The target is ADP-ribose pyrophosphatase, or possibly one domain of it, an enzyme that hydrolyzes ADP-ribose.

Target sequence: MRRSPSLAVDIIILIGNKLVLIKRENEPFKDCFAIPGGFVEYGETVETAAIREAKEETGLDVKNLSFFRVYSDPDRDPRGHTISIVFNGEGKGIPKAGDDARELYLFDLDKIPDNLAFDHNKIIQDFFEKYKVG

The site includes the target's strand from Glu103 to Asp108, the neighboring stretch from Gly91 to Ala97, and a turn from Ile15 to Lys18. An 88-residue minibinder meets it mainly through its first helix and its second, third and fourth strands.

Starting binder: YEEEEEVEDEDVDEEALRRAEELLEDLRESMDEEQLENTTIRVVARTDPDGEVQLELVIRDNGETTVIRIDLDDDPTFVVRRPRRRRR

A model of the two together, with the target as the first chain:
Amino acid sequence: MRRSPSLAVDIIILIGNKLVLIKRENEPFKDCFAIPGGFVEYGETVETAAIREAKEETGLDVKNLSFFRVYSDPDRDPRGHTISIVFNGEGKGIPKAGDDARELYLFDLDKIPDNLAFDHNKIIQDFFEKYKVG
Amino acid sequence: YEEEEEVEDEDVDEEALRRAEELLEDLRESMDEEQLENTTIRVVARTDPDGEVQLELVIRDNGETTVIRIDLDDDPTFVVRRPRRRRR
């Protein structure tokens, strides 16, 4: 019997200079904020999964989808070994909360909350360090 | 079913209005011409039970309504809420 890690995508979505986060309704990390995302389904590419999850969770289309980084620490997800492929892009359209979240939030980039799920605090910090030259 | 109340401009926090207008521009820039023709966005002032004036973007898109509340406190900056539905 061979075990393998799960594969997820997460999408750093910006509307102008505002970051889109969801608030989790279920354990683990209930009531924490999270980057929109989810598991890759059998038969789709990671890019397709990213666009699908963004639409499902935020109602937004994503323009200029770009690969950012892979996060693969075996302990990042308390549910089990999960690898996340992280993308970033521009959110287009009207934001709407999805099935997994009761509310959707837009944060100014200088007001990102500390109570983020999983390793999402590190992901966001890494993203701003890469793109904040100055 | 609650009605929204309008308030005078001097009761509206200018920073909240600026942030509302910024988001409104960002949203409109994210839409193509067809979406713009089918979407209305209004900035609405609403008085909560404590007497505090709150600003909201009320977005109508093909019969659906989305409300984005502008929050000036610590967190979060903008809260997107599910549209209200008729009571059962």

Every structure and outcome here is a model's prediction, and none has been checked at the bench. Each candidate is made from the running best, initially the starting binder, and compared with it.

Binder Phe78, in the fourth strand, lies against target Lys18 and Leu106 and shares a backbone hydrogen bond with Leu106. Is changing phenylalanine 78 to aspartate predicted to enhance affinity, harm it or leave it alone?

Result: Strongly detrimental. The model cannot place this candidate on the target with confidence. A short, charged side chain probably cannot replace the ring's nonpolar cover over Leu106.

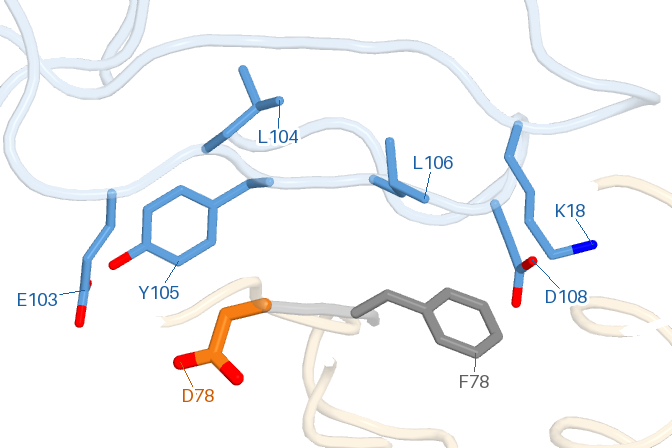
Phenylalanine 78 to aspartate, laid onto the earlier pose near target Lys18 and Leu106, with the old side chain gray, the new one orange and target residues blue. Throughout, dashed lines are the polar contacts of just the one model drawn; some don't hold up in repeat predictions, and the text doesn't count them.

Binder Glu5, in a loop, and Leu24, in the first helix, make no lasting target contact. True or false: changing glutamate 5 to isoleucine and leucine 24 to arginine would beat the running best in predicted binding?

Result: False, the two would tie. Neither new side chain engages the target, which may explain the tie, although binder Leu27 now reaches target Ile15.

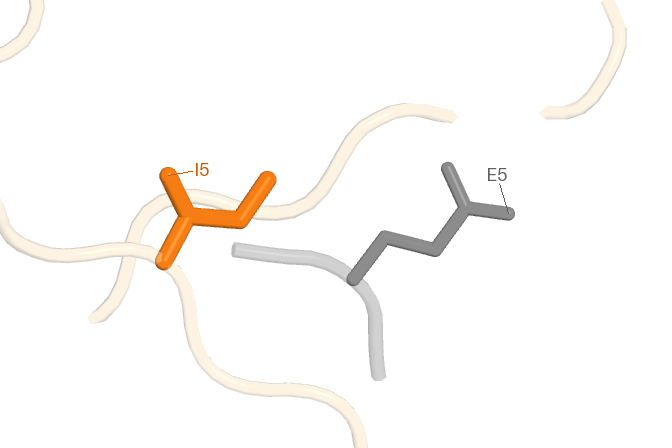
Glutamate 5 to isoleucine, with the old binder laid onto the new pose and no target residue near enough to draw.

Binder Thr66, in the third strand, rests against target Ile94. How does predicted binding shift, if at all, on changing threonine 66 to valine?

Result: It holds about level. Valine keeps Ile94 and adds target Lys96. The two side chains have nearly the same shape, and the hydroxyl appears dispensable.

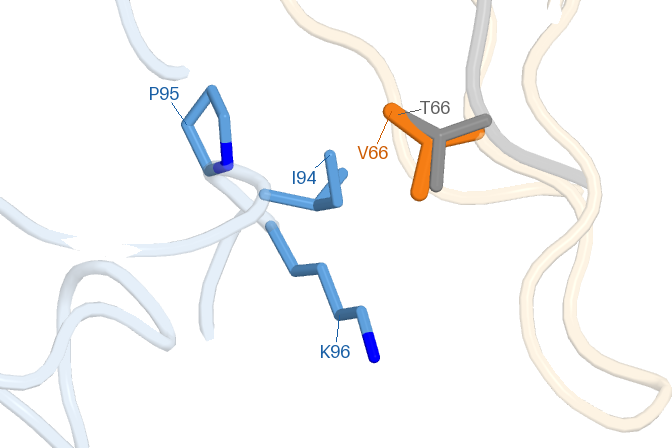
Threonine 66 to valine, beside target Ile94, Pro95 and Lys96.

Binder Pro76 sits in the loop before the fourth strand, with no settled target contact. How would you classify the predicted effect on affinity of proline 76 to leucine?

Result: Neutral. Leucine finds no partner either, so its nonpolar surface presumably goes unused. Nearby, binder Asp75 comes to touch target Lys111.

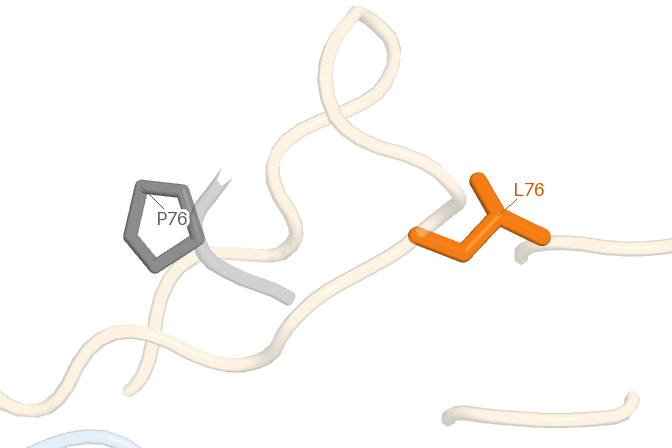
Proline 76 to leucine, with the old binder laid onto the new pose and no target residue within drawing range.

Binder Val80, in the fourth strand, fits against target Pro95 and Leu104, with a backbone hydrogen bond to Leu104. True or false: valine 80 to tryptophan would outperform the running best in modelled binding?

Result: False, it would plainly underperform. Tryptophan keeps no stable contact, and the backbone bond to target Leu106 passes from binder Phe78 to Thr77. The large ring probably does not fit and pushes the strand out of register.

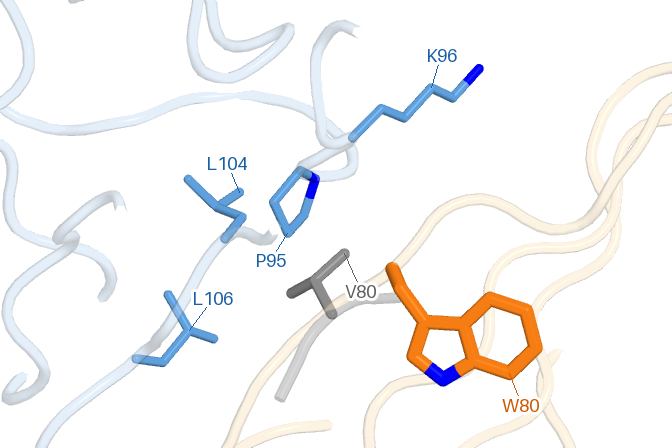
Valine 80 to tryptophan, near target Pro95, Lys96, Leu104 and Leu106.

Binder Arg19, in the first helix, forms a salt bridge with target Asp108. Can you tell how predicted binding moves with arginine 19 to lysine?

Result: It stays about the same. Lysine retains the positive charge and makes the same bridge.

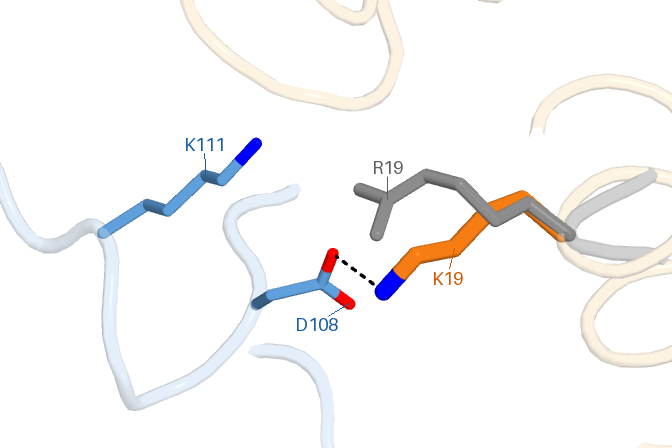
Arginine 19 to lysine, with target Asp108 and Lys111.

Binder Asp26, in the first helix, touches target Gly16 and forms a salt bridge with Lys18. Binder Asp61, in the second strand, touches target Ile94 and bridges to Lys96. Is changing aspartate 26 to tyrosine together with aspartate 61 to methionine predicted to be enhancing, neutral or detrimental for affinity?

Result: Plainly detrimental. Tyrosine contacts target Ile15 and hydrogen-bonds to the backbone of Gly91 and Gly93, while methionine keeps Ile94. Both salt bridges disappear, which may outweigh the gains, but we cannot assign the loss to either substitution alone.

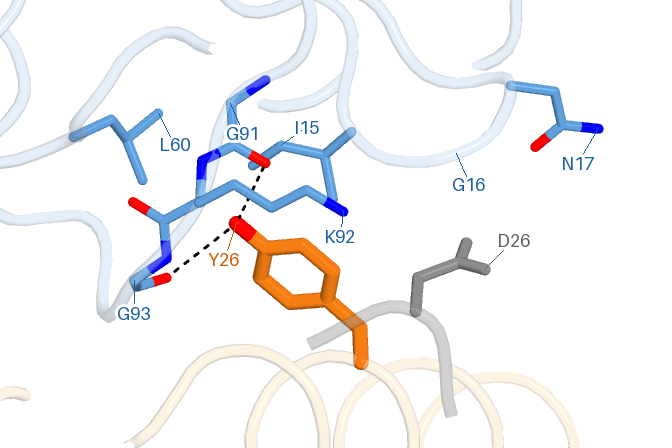
Aspartate 26 to tyrosine, near target Ile15, Gly16, Gly91 and Gly93.

Binder Ser30, in the first helix, touches target Lys92 and hydrogen-bonds to the backbone of Gly93, while binder Glu56, in the second strand, has no regular partner on the target. True or false: serine 30 to alanine with glutamate 56 to glutamine would improve predicted binding?

Result: False, it would be a tie. Alanine keeps Lys92 and bonds to Gly93 through its own backbone, which may make up for the missing hydroxyl. Glutamine stays unengaged.

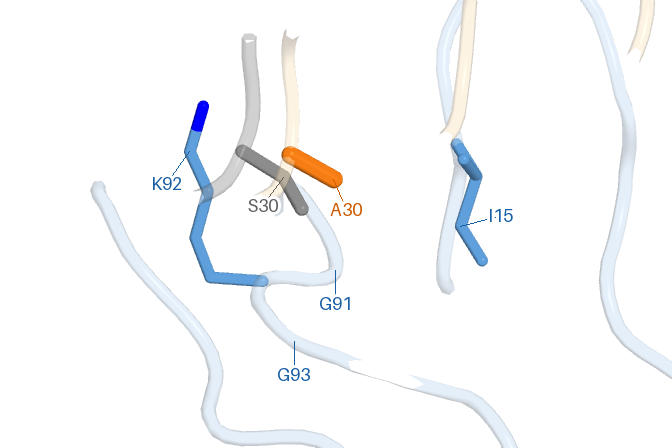
Serine 30 to alanine, beside target Lys92 and Gly93.

Binder Val80 contacts target Pro95 and Leu104, and its strand neighbor Arg81 forms a salt bridge with target Glu103. Which way, if any, does predicted binding go with valine 80 to isoleucine plus arginine 81 to threonine?

Result: Neither way. Isoleucine keeps valine's contacts and backbone bond and adds target Lys96 and Leu106. Threonine touches Glu103 without a salt bridge. A gain may offset a loss, or both may matter little.

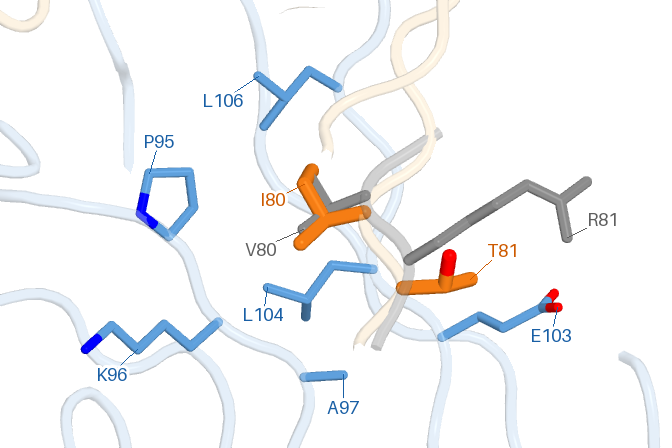
Valine 80 to isoleucine and arginine 81 to threonine, with target Pro95, Lys96, Glu103, Leu104 and Leu106.

Binder Asp75, in a loop, has no consistent target contact. How would you class the predicted effect on affinity of aspartate 75 to glutamate?

Result: Neutral. The longer side chain reaches target Phe107, while binder Thr77 leaves that ring and hydrogen-bonds to target Asp108. The loop seems merely to trade contacts.

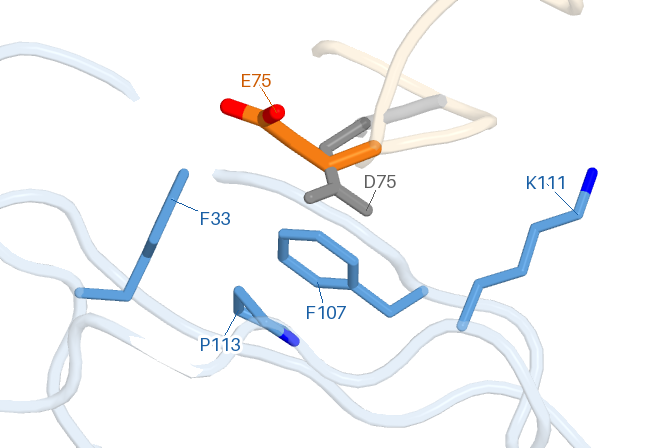
Aspartate 75 to glutamate, near target Phe107 and Lys111.

Binder Glu64, in the third strand, forms a salt bridge with target Lys96, and loop residue Asp75 remains without a partner. True or false: glutamate 64 to aspartate with aspartate 75 to glycine would surpass the running best in predicted binding?

Result: False, they would come out level. The shorter acid still reaches Lys96, and glycine only grazes target Lys111. Either acid seems to serve at position 64.

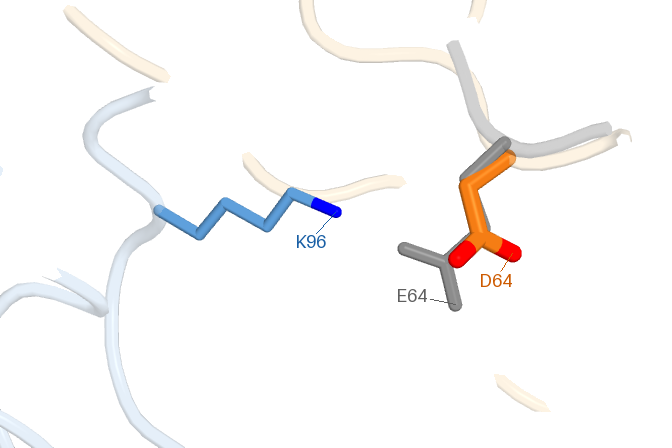
Glutamate 64 to aspartate, with target Lys96.

Binder Asp73, in the same loop as Asp75, holds no contact with the target. Does predicted binding shift with aspartate 73 to tyrosine?

Result: Not appreciably. The ring makes no lasting contact either, probably because it sits too far away.

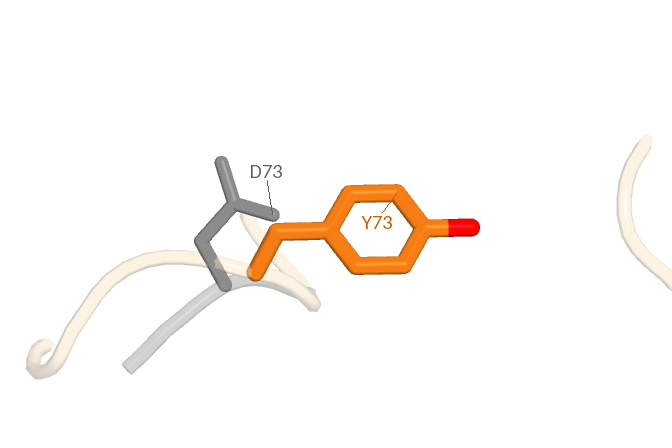
Aspartate 73 to tyrosine, with no target residue close enough to show.

Binder Phe78 lies against target Lys18 and Leu106, its backbone bonded to Leu106. Is phenylalanine 78 to tyrosine predicted to be enhancing, neutral or detrimental for affinity?

Result: Plainly enhancing, and this candidate becomes the running best. Tyrosine keeps those contacts, and binder Arg82 now touches target Ala101. Unlike aspartate, it preserves the ring. Its hydroxyl may suit the charged surroundings, but the contacts do not clearly explain the gain.

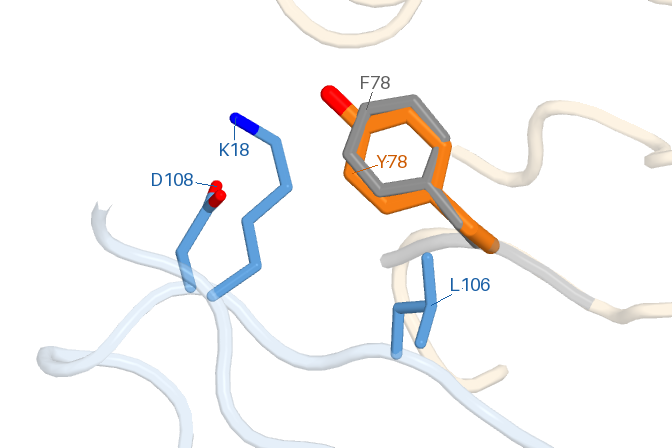
Phenylalanine 78 to tyrosine, with target Lys18, Leu106 and Asp108.

Binder Thr66 still rests on target Ile94. True or false: threonine 66 to isoleucine would outdo the running best, which now carries Tyr78, in predicted binding?

Result: False, the two would tie. Like valine, isoleucine touches target Ile94 and Lys96, and binder Ser30 gains a backbone bond with target Gly93. Compact, branched side chains appear interchangeable here.

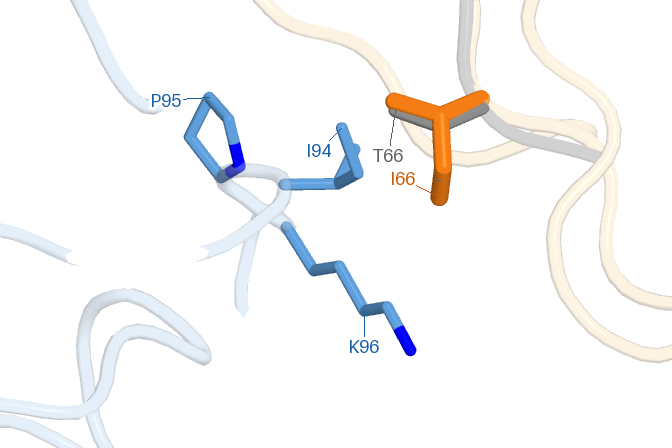
Threonine 66 to isoleucine, beside target Ile94, Pro95 and Lys96.

Binder Arg19 still pairs with target Asp108. What happens to predicted binding with arginine 19 to alanine?

Result: It hardly moves, although alanine loses the bridge and makes no replacement contact. Since arginine, lysine and alanine all fare alike, this bridge probably contributes little, as is common for charge pairs exposed to water.

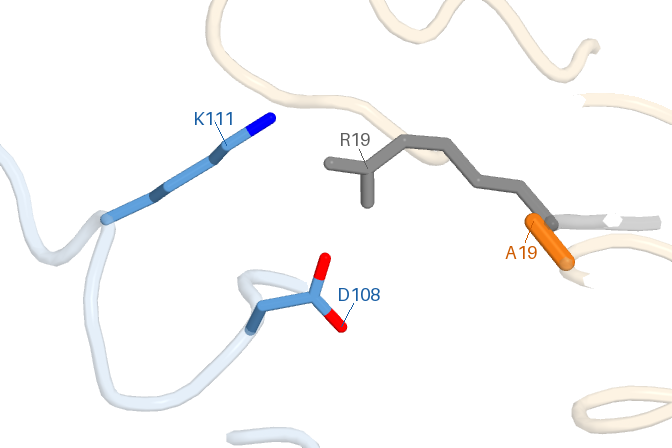
Arginine 19 to alanine, with target Asp108 and Lys111.

Binder Thr39, in the first strand, just brushes target Ile94. How would you classify the predicted effect on affinity of threonine 39 to isoleucine?

Result: Neutral. Isoleucine settles against Ile94, binder Met31 reaches target Gly93, and binder Arg82 gains a salt bridge to target Glu25 and a hydrogen bond to the backbone of Ala101. Why these additions bring no benefit is unclear.

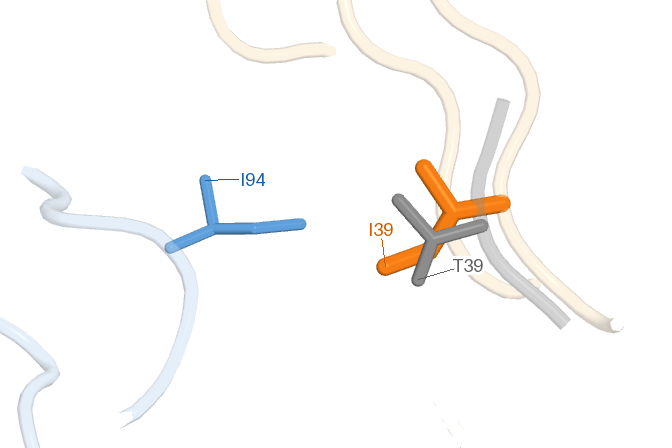
Threonine 39 to isoleucine, next to target Ile94.

Binder Val79, in the fourth strand, leans on target Tyr105. True or false: valine 79 to proline would outperform the running best in predicted binding?

Result: True, it would plainly do so, and it becomes the running best. Proline keeps Tyr105. Binder Tyr78 gains a hydrogen bond to target Asp108, Asp26 reaches target Ile15, and Ser30 bonds backbone to backbone with target Gly93. The binder gives up contacts from Leu23, Asp61 and Arg82 to target Leu106, Ile94 and Ala101, respectively.

Proline often disrupts strands because it lacks a backbone NH. Here its neighbors, positions 78 and 80, supply the backbone bonds to the target, so it may stiffen the strand without costing a bond.

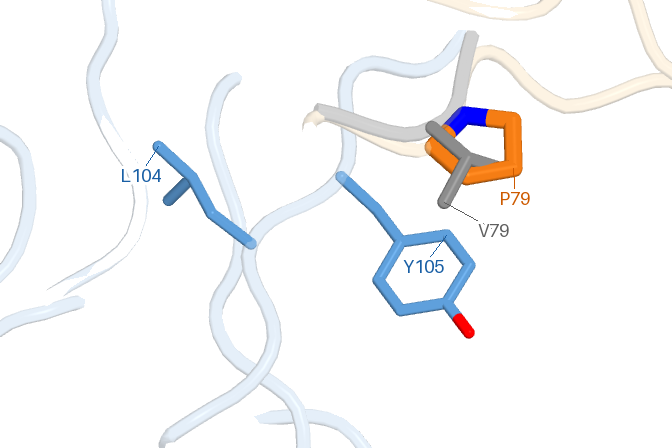
Valine 79 to proline, with target Leu104 and Tyr105.

In the running best, now with Tyr78 and Pro79, binder Thr66 contacts target Ile94. How does predicted binding shift, if at all, with threonine 66 to tyrosine?

Result: It shifts sharply downward. Tyrosine touches target Lys96 instead of Ile94, and binder Glu64 loses both its contact and its salt bridge with Lys96. Valine and isoleucine were tolerated, so the ring's bulk is the likely problem.

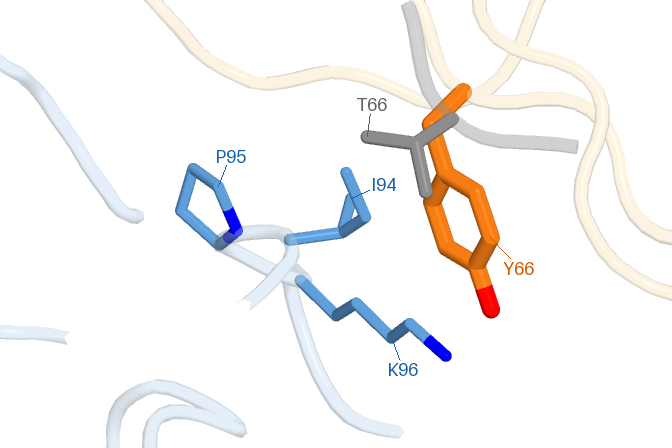
Threonine 66 to tyrosine, beside target Ile94, Pro95 and Lys96.

Binder Gln35, in the second helix, skims target Gly93 and Ile94, and binder Thr77, in a loop, touches target Phe107. Is glutamine 35 to leucine with threonine 77 to alanine predicted to be enhancing, neutral or detrimental for affinity?

Result: Plainly enhancing, and this candidate becomes the running best. Leucine sits firmly against Gly93 and Ile94, and alanine keeps Phe107. Binder Met31 also reaches target Gly93, and Asp61 regains Ile94. Fuller nonpolar cover of Ile94 is a plausible reason, but neither substitution was tried alone.

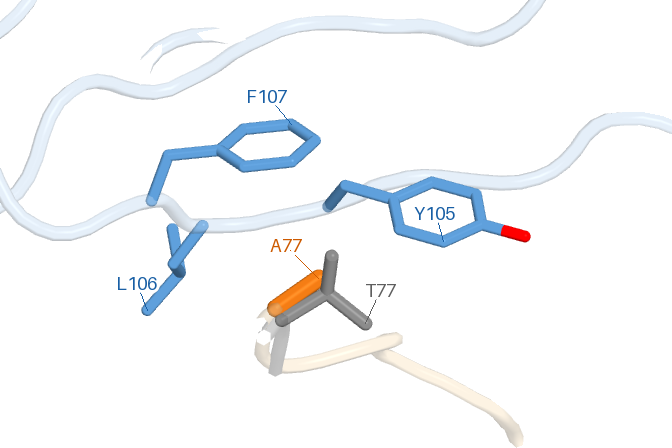
Threonine 77 to alanine, near target Tyr105, Leu106 and Phe107.

That candidate is the overall best. It carries Leu35, Ala77, Tyr78 and Pro79, its modelled interface is confident, and it is predicted to bind far better than the starting design.

Final binder: YEEEEEVEDEDVDEEALRRAEELLEDLRESMDEELLENTTIRVVARTDPDGEVQLELVIRDNGETTVIRIDLDDDPAYPVRRPRRRRR

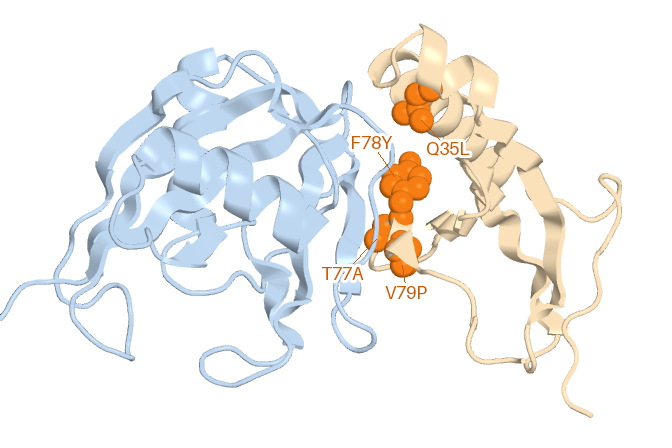
The whole final complex, with the target pale blue, the binder pale orange and the side chains that differ from the start as orange spheres.

What, then, does this target want? The predictions favor a binder strand paired with target Leu104 and Leu106 through the backbones of positions 80 and 78. They favor an aromatic ring at 78, preferably tyrosine, then proline at 79 against target Tyr105, and a modest aliphatic side chain at 80, either valine or possibly isoleucine.

They also favor surrounding target Ile94 with binder Met31, Leu35, Ile59 and a compact, branched residue at 66, with Leu35 supported only in combination with Ala77. Acids at binder positions 26, 61 and 64, facing target Lys18 and Lys96, look worth keeping, though none was removed on its own. The charge at binder position 19 appears optional, and substitutions that stay clear of the target offer little.

The predictions argue against aspartate at 78, bulky rings at 66 or 80, and replacing the acids at 26 and 61 together with larger, uncharged side chains.